# Fitting a minibinder to a KTSC domain

The surface this binder covers is a patch of beta strands and neighbouring loops on a KTSC domain-containing protein from Paenibacillus. It mixes greasy side chains with polar ones.

Target sequence: MKLLPIGSKQIAFVSYDDQSSQMHIQYHTGQTLTCSGIKPEQYQSLLQSPNRYDMIMKLTTEQSFLPPRIQ

Starting binder, 76 residues: GPDLSGMSPYLAMKYLADEAIDELGPKDASSDAQVEKVVRFIKKRMPKAQIQEFPKNLTEVVRFLMGLVLKEKAAQ

Folding the sequences together gives this model.
Amino acid sequence: MKLLPIGSKQIAFVSYDDQSSQMHIQYHTGQTLTCSGIKPEQYQSLLQSPNRYDMIMKLTTEQSFLPPRIQ
Amino acid sequence: GPDLSGMSPYLAMKYLADEAIDELGPKDASSDAQVEKVVRFIKKRMPKAQIQEFPKNLTEVVRFLMGLVLKEKAAQ
Repeated sequence: MKLLPIGSKQIAFVSYDDQSSQMHIQYHTGQTLTCSGIKPEQYQSLLQSPNRYDMIMKLTTEQSFLPPRIQ
Repeated sequence: GPDLSGMSPYLAMKYLADEAIDELGPKDASSDAQVEKVVRFIKKRMPKAQIQEFPKNLTEVVRFLMGLVLKEKAAQ
């Protein structure tokens, strides 16, 4: 499984598991966060983003406020 | 050294990568052979329960940490 380095002072890297639709976020502090319901096209948009930290923050904020049933 | 079992697995691994670089002298995180030496150094010293937090990507996490630590040391 590949890591995506984020290049920010806060987040070290993320990894994506397309089998579970989960993105795992590793912070430099040692803290981790798992975002569920991340579709492959959302992860692909993150790969192409000029600011990966902002995209991750957007995805995590949407995870907090959106019900999982929206498809 | 510090009590590794009291640290998060990521931070424990970063500490051991720092020690491996000092003791073994790897300079290049793009070298699979050098990364493998650091992986072996870490596996011998890190509690197995903490290693199991990286079941699918241990080598790539070590490669990332080697690169990070080498960059930090160069900036000192």

The target's Ala12, Phe13 and Gln26 lie on strands, with Met1, Leu3 and Pro5 to one side and His28, Thr29 and Gly30 to the other. The binder meets them with its first and fourth helices and adjoining loops.

All structures and binding outcomes here are computed, and none is an experimental measurement. Mutations are always in the binder, and the residues they touch belong to the target.

## Mutant 1

Glycine 6 goes to asparagine, asparagine 57 to isoleucine and leucine 58 to phenylalanine. Of the old residues, only Asn57, in a loop, steadily touches the target, at Leu3.

Predicted binding is stronger than the starting design's, making this the running best. Ile57 lies against Met1, a plausible hydrophobic pairing, and the binder's Tyr10 now also reaches Ala12. Asn6 and Phe58 make no lasting contact, though indirect contributions remain possible.

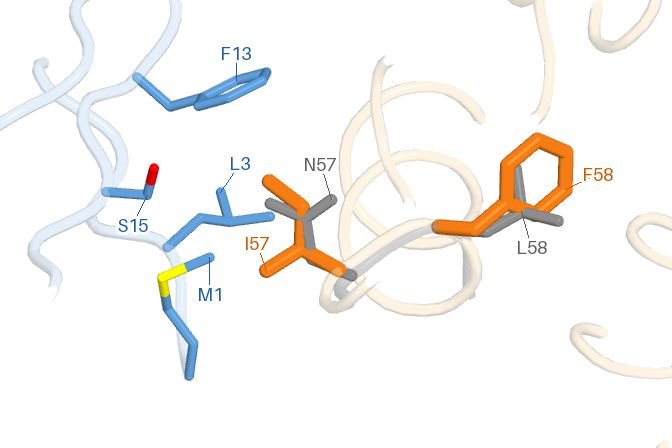
Asparagine 57 to isoleucine and leucine 58 to phenylalanine, with old side chains gray, new ones orange, and target Met1, Leu3 and Phe13 blue. In every panel, a dashed line is a polar contact in that particular model; the text follows the consensus of the predictions, so the two can differ.

## Mutant 2

Tyrosine 10 goes to leucine, leucine 11 to glutamine and phenylalanine 64 to serine. In the first helix, Tyr10 covers target Ala12, Phe13, Gln26, His28 and Gly30, while Leu11 meets Thr29 and Gly30. In the fourth, Phe64 covers Leu3, Pro5, Ala12 and Phe13.

The mutant is predicted to bind far more weakly, with no reliable placement on the target. Removing both rings probably hollows out the interface.

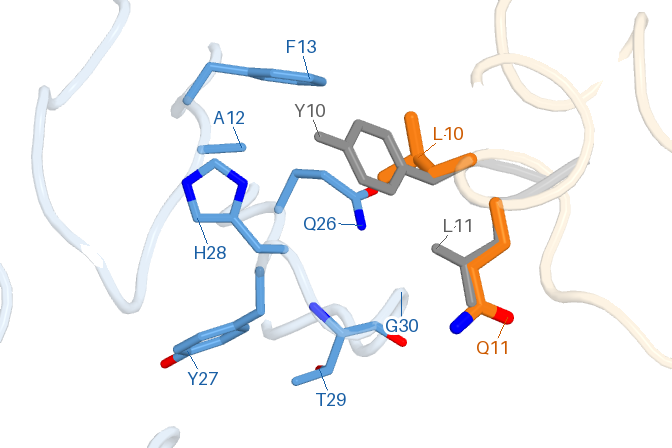
Tyrosine 10 to leucine and leucine 11 to glutamine, overlaid on the earlier pose near target Phe13 and His28.

## Mutant 3

Phenylalanine 54 goes to tryptophan, lysine 56 to arginine and glutamate 60 to aspartate. Loop residues Phe54 and Lys56 respectively graze target Phe13 and Gln26 and rest on Met1. Glu60, in the fourth helix, touches Leu3.

This combination is predicted to bind more tightly and becomes the running best. Trp54 settles against Phe13, Arg56 keeps Met1 and forms a salt bridge with Asp17, and Asp60 keeps Leu3. The binder's Tyr10 gains a hydrogen bond to His28. The larger ring and the charge pair could both help.

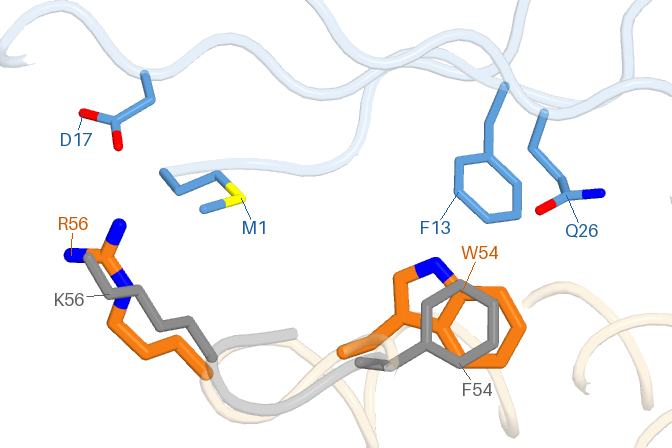
Lysine 56 to arginine and phenylalanine 54 to tryptophan, beside target Met1, Phe13 and Asp17.

## Mutant 4

Serine 8 goes to asparagine, arginine 56 to asparagine and valine 61 to leucine. Loop residue Ser8 touches target Gly30, Arg56 meets Met1 and Asp17, and Val61, in the fourth helix, contacts Leu3 and Phe13.

Predicted binding is much weaker, and the binding arrangement is uncertain. Asparagine cannot form the salt bridge, and leucine may crowd valine's space.

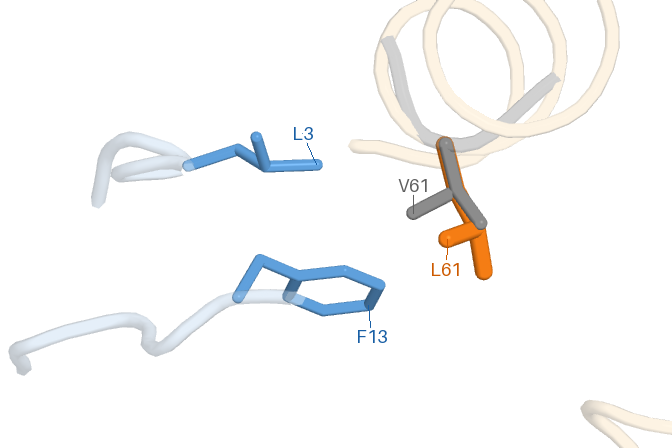
Valine 61 to leucine, overlaid on the earlier pose beside target Leu3 and Phe13.

## Mutant 5

Serine 8 goes to leucine, leucine 11 to tyrosine and glutamate 53 to glutamine. Ser8 and Leu11 sit against the target's Gly30 loop, while Glu53, in the third helix, only brushes Thr32.

The model predicts far weaker binding and cannot place the binder convincingly. Glycine lets a partner approach the backbone closely, so added bulk may obstruct the fit.

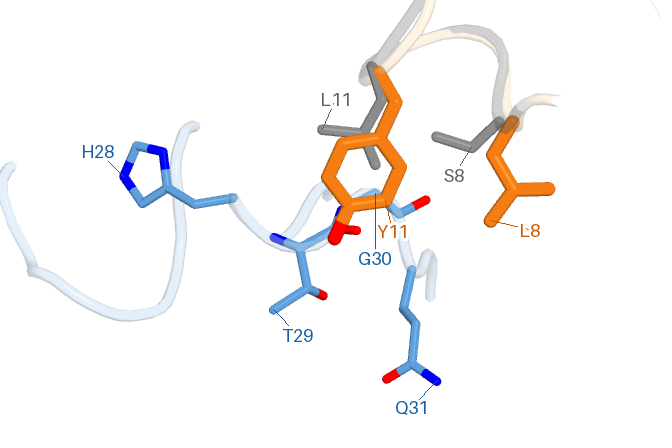
Leucine 11 to tyrosine and serine 8 to leucine, overlaid on the earlier pose by target Thr29 and Gly30.

## Mutant 6

Serine 8 goes to glutamate, aspartate 60 to phenylalanine and leucine 68 to alanine. The originals touch target Gly30, Leu3 and His28 respectively, Leu68 from the fourth helix.

Predicted binding falls sharply, leaving no dependable pose. Phenylalanine might seem a good partner for Leu3, but any benefit could be masked by crowding at Gly30 or lost cover over His28.

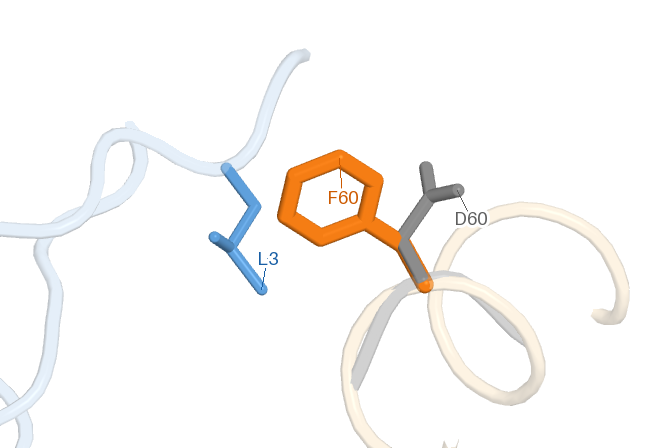
Aspartate 60 to phenylalanine, overlaid on the earlier pose next to target Leu3.

## Mutant 7

Serine 30 goes to aspartate, glutamate 53 to alanine and isoleucine 57 to leucine. The binder's Ser30 has no steady partner, Glu53 brushes target Thr32, and Ile57 by now only skims Met1, Leu3 and Ser15.

Predicted binding is stronger, and this becomes the running best. Leu57 nestles against Met1 and Lys2, while Asp30 and Ala53 make no steady contact. Leucine branches farther from the backbone than isoleucine, which may suit this spot, though its effect is not isolated.

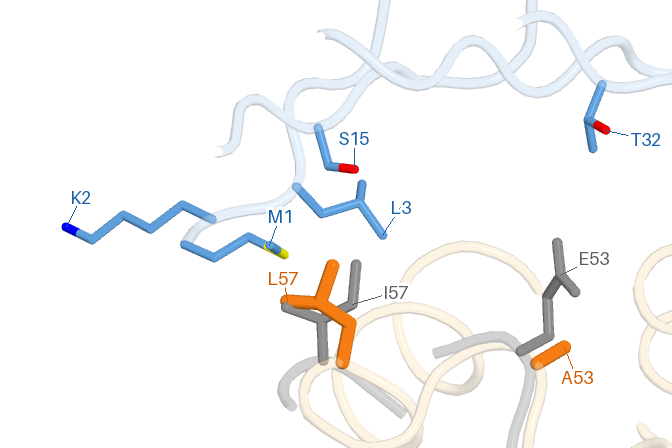
Isoleucine 57 to leucine and glutamate 53 to alanine, with target Met1, Lys2 and Thr32.

## Mutant 8

Tryptophan 54 goes to alanine, arginine 56 to lysine and aspartate 60 to glycine. Trp54 rests on target Phe13 and Asp60 on Leu3; Arg56 now only grazes Met1 and Asp17.

The result is much weaker predicted binding, without a clear pose. Earlier designs tolerate Lys56, so suspicion falls on the lost ring and on glycine loosening the helix.

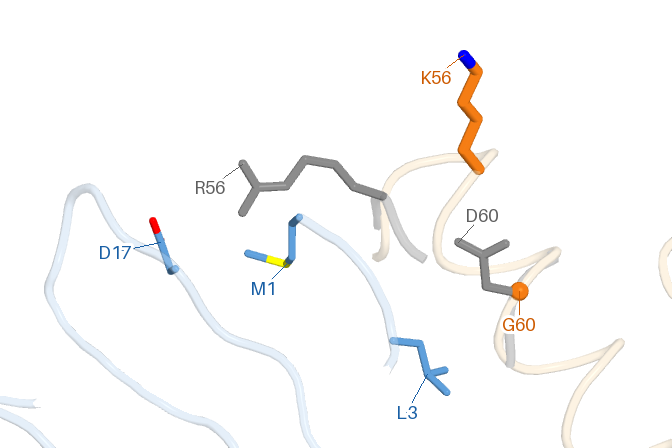
Aspartate 60 to glycine and arginine 56 to lysine, overlaid on the earlier pose near target Leu3 and Asp17.

## Mutant 9

Serine 8 goes to tryptophan, leucine 11 to phenylalanine and leucine 68 to proline. All three originals touch the target loop running from His28 to Gly30.

This version is predicted to bind far more weakly and finds no convincing position. The rings may be too large here, and proline disrupts a helix's backbone hydrogen bonding.

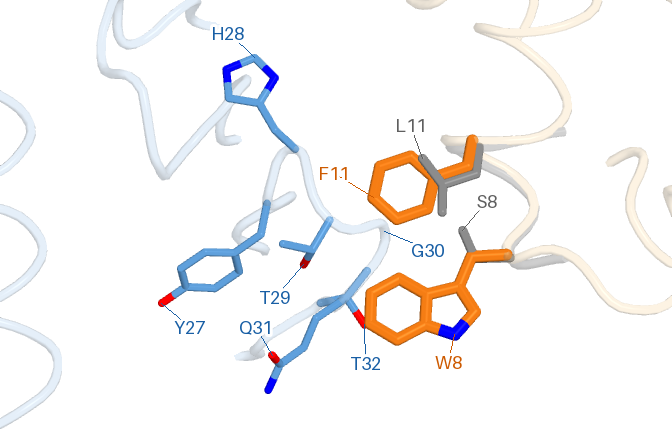
Serine 8 to tryptophan and leucine 11 to phenylalanine, overlaid on the earlier pose around target Gly30.

## Mutant 10

Tyrosine 10 goes to lysine, leucine 57 to phenylalanine and phenylalanine 64 to tyrosine. Tyr10 and Phe64 share target Ala12 and Phe13, while Leu57 holds Met1 and Lys2.

Predicted binding weakens greatly, and the pose is unresolved. Lysine lacks tyrosine's flat face, and Tyr64 may push a hydroxyl into a greasy patch.

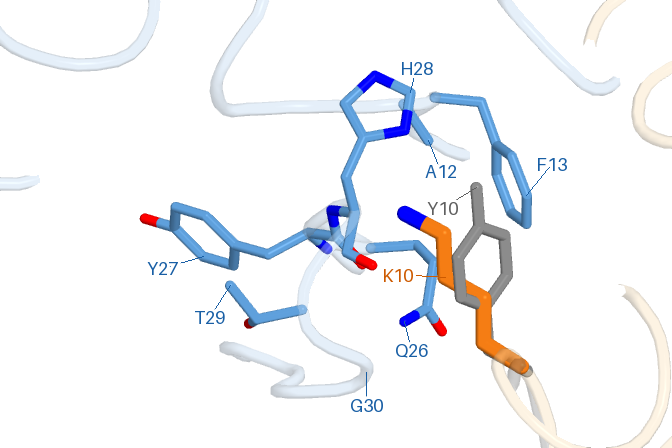
Tyrosine 10 to lysine, overlaid on the earlier pose among target Phe13, Gln26 and His28.

## Mutant 11

Arginine 56 goes to tyrosine, valine 61 to isoleucine and phenylalanine 64 to methionine. Arg56 grazes target Met1 and Asp17; Val61 and Phe64 both bear on Leu3 and Phe13.

Predicted binding is far weaker, and the binder shifts. Tyr56 has no steady partner, Ile61 keeps Phe13 but loses Leu3, and Met64 misses Ala12. The binder's Ser8 slides from Gly30 to His28, which Leu11 now also touches. Tyr10 loses Gln26 and trades its hydrogen bond to His28 for one between backbones. Shape seems to matter here as well as greasiness.

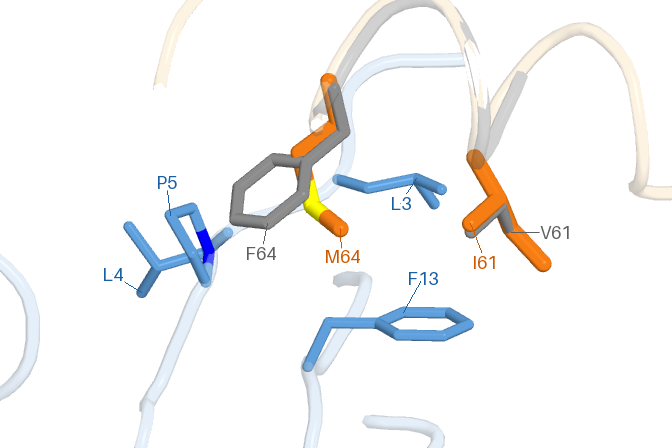
Phenylalanine 64 to methionine and valine 61 to isoleucine near target Leu3 and Phe13, with the old binder overlaid on the new pose.

## Mutant 12

Leucine 11 goes to methionine, phenylalanine 64 to tryptophan and leucine 68 to proline. Leu11 touches target Thr29 and Gly30, Phe64 the patch around Pro5, and Leu68 His28.

The mutant is predicted to bind much more weakly, with an uncertain pose. Proline could again distort the helix, which makes tryptophan's fit hard to judge.

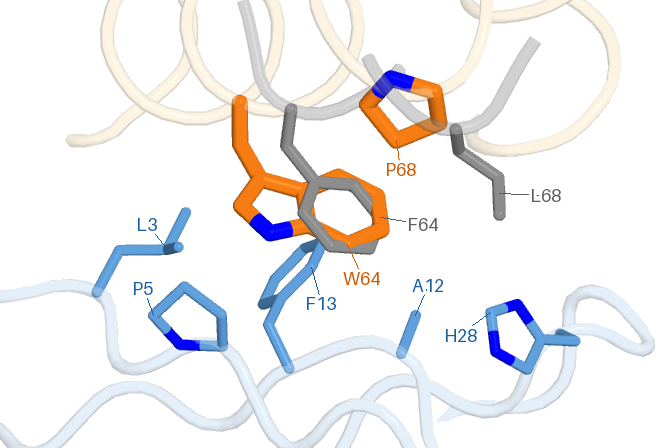
Phenylalanine 64 to tryptophan and leucine 68 to proline, beside target Pro5, Phe13 and His28.

## Mutant 13

Tyrosine 10 goes to leucine, leucine 11 to asparagine and arginine 56 to glutamine. Tyr10 and Leu11 together span target Phe13 and the His28 loop; Arg56 skims Met1 and Asp17.

Predicted binding is far weaker, and no trustworthy pose emerges. Phe64 is intact this time, so it apparently cannot compensate for these changes.

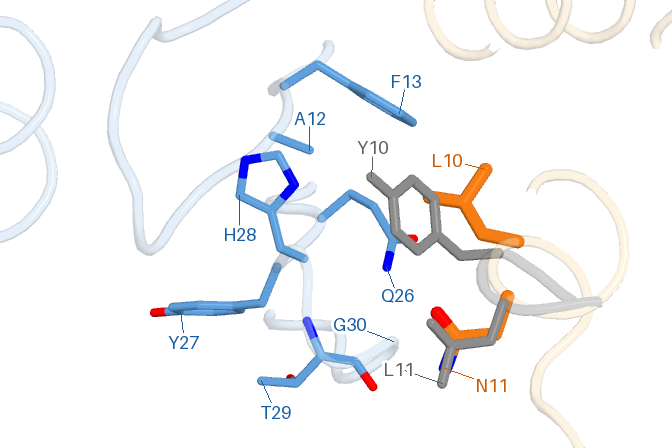
Tyrosine 10 to leucine and leucine 11 to asparagine, overlaid on the earlier pose by target Phe13 and Thr29.

## Mutant 14

Leucine 11 goes to glutamine, leucine 57 to asparagine and aspartate 60 to methionine. Leu11 meets target Thr29 and Gly30, Leu57 meets Met1 and Lys2, and Asp60 meets Leu3.

Much weaker binding is predicted, with no settled placement. Polar amides probably sacrifice hydrophobic packing at both edges, although the starting design does dock with Asn57.

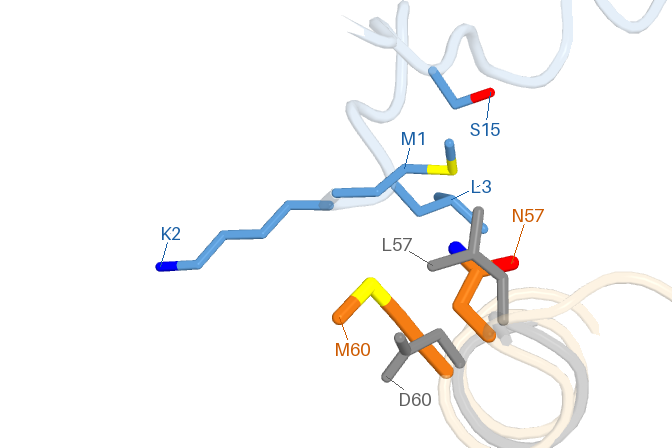
Leucine 57 to asparagine and aspartate 60 to methionine, overlaid on the earlier pose near target Met1 and Leu3.

## Mutant 15

Tyrosine 10 goes to phenylalanine, arginine 56 to tyrosine and leucine 57 to methionine. Tyr10 hydrogen-bonds to target His28, while Arg56 and Leu57 lie by Met1.

Predicted binding drops steeply, and the pose is in doubt. Tyrosine's missing hydroxyl may matter, but so may the loop mutations; Tyr56 also accompanies the large loss in mutant 11.

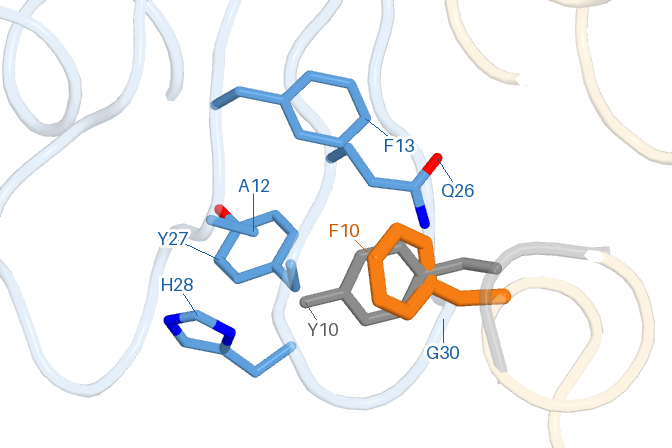
Tyrosine 10 to phenylalanine, with target Phe13, Gln26 and His28.

## Mutant 16

Leucine 11 goes to glutamine, glutamine 34 to glutamate and leucine 57 to alanine. Leu11 touches target Thr29 and Gly30, and Leu57 touches Met1 and Lys2. Gln34, in the second helix, has no steady partner.

The design is predicted to bind far more weakly and lacks a credible pose. As in mutant 14, losing both leucines is the likely cause.

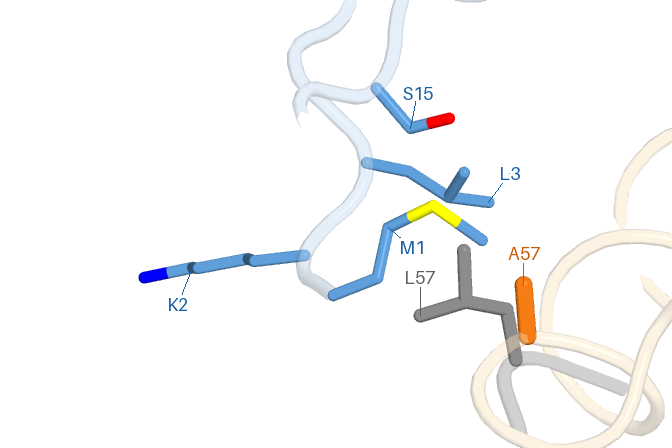
Leucine 57 to alanine, beside target Met1 and Lys2.

## Mutant 17

Arginine 56 goes to leucine, leucine 57 to isoleucine and phenylalanine 64 to threonine. The first two lie by target Met1, while Phe64 covers Leu3, Pro5, Ala12 and Phe13.

Predicted binding is much weaker, with no reliable docking. Ile57 is tolerated earlier, so the likelier problem is small, polar threonine leaving the hydrophobic patch uncovered.

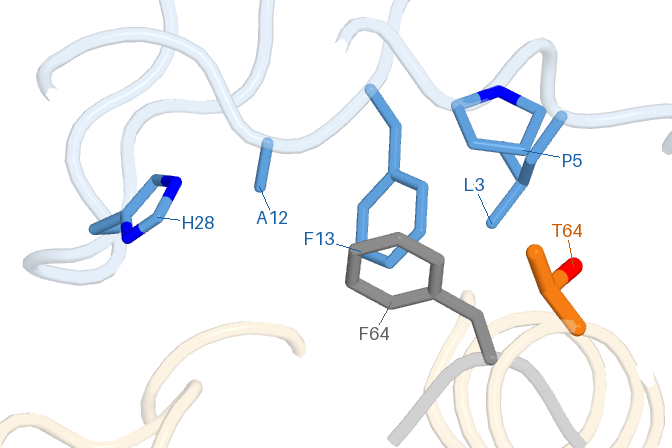
Phenylalanine 64 to threonine, facing target Leu3, Pro5 and Phe13.

## Mutant 18

Tyrosine 10 goes to leucine, aspartate 60 to asparagine and phenylalanine 64 to tyrosine. The two old rings share target Ala12 and Phe13, and Asp60 touches Leu3.

This mutant is predicted to bind far more weakly, its position unclear. Leucine probably cannot match Tyr10's reach, and the other mutations may add to the loss.

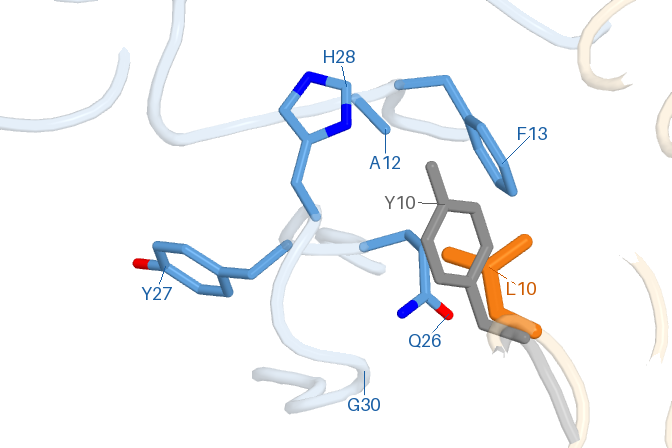
Tyrosine 10 to leucine, overlaid on the earlier pose near target Phe13 and His28.

## What this target wants

The overall best is mutant 7, which also carries mutations from mutants 1 and 3. It has a confidently modelled interface and is predicted to bind far more tightly than the start.

Final binder: GPDLSNMSPYLAMKYLADEAIDELGPKDADSDAQVEKVVRFIKKRMPKAQIQAWPRLFTDVVRFLMGLVLKEKAAQ

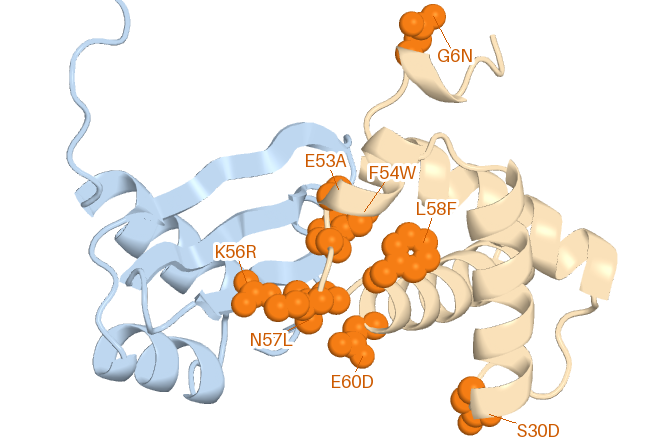
The final complex, with the target pale blue, the binder pale orange, and side chains that differ from the start as orange spheres.

The predictions favor an aromatic core around target Phe13. Binder Tyr10 spans the strands and hydrogen-bonds to His28, Phe64 covers the greasy patch by Pro5, and Trp54 adds another ring, with compact Val61 against Leu3 and Phe13.

At the edges, they favor a small Ser8 and hydrophobic Leu11 by target Gly30, Leu68 on His28, Leu57 on Met1 and Lys2, and a short Asp60 by Leu3. A positive residue at binder position 56 looks compatible, though its salt bridge does not persist.

They argue against replacing the core rings, adding bulk near Gly30, making the contacting leucines polar, or putting proline or glycine in the fourth helix. Because mutations always arrive in threes, each single-position preference remains an inference.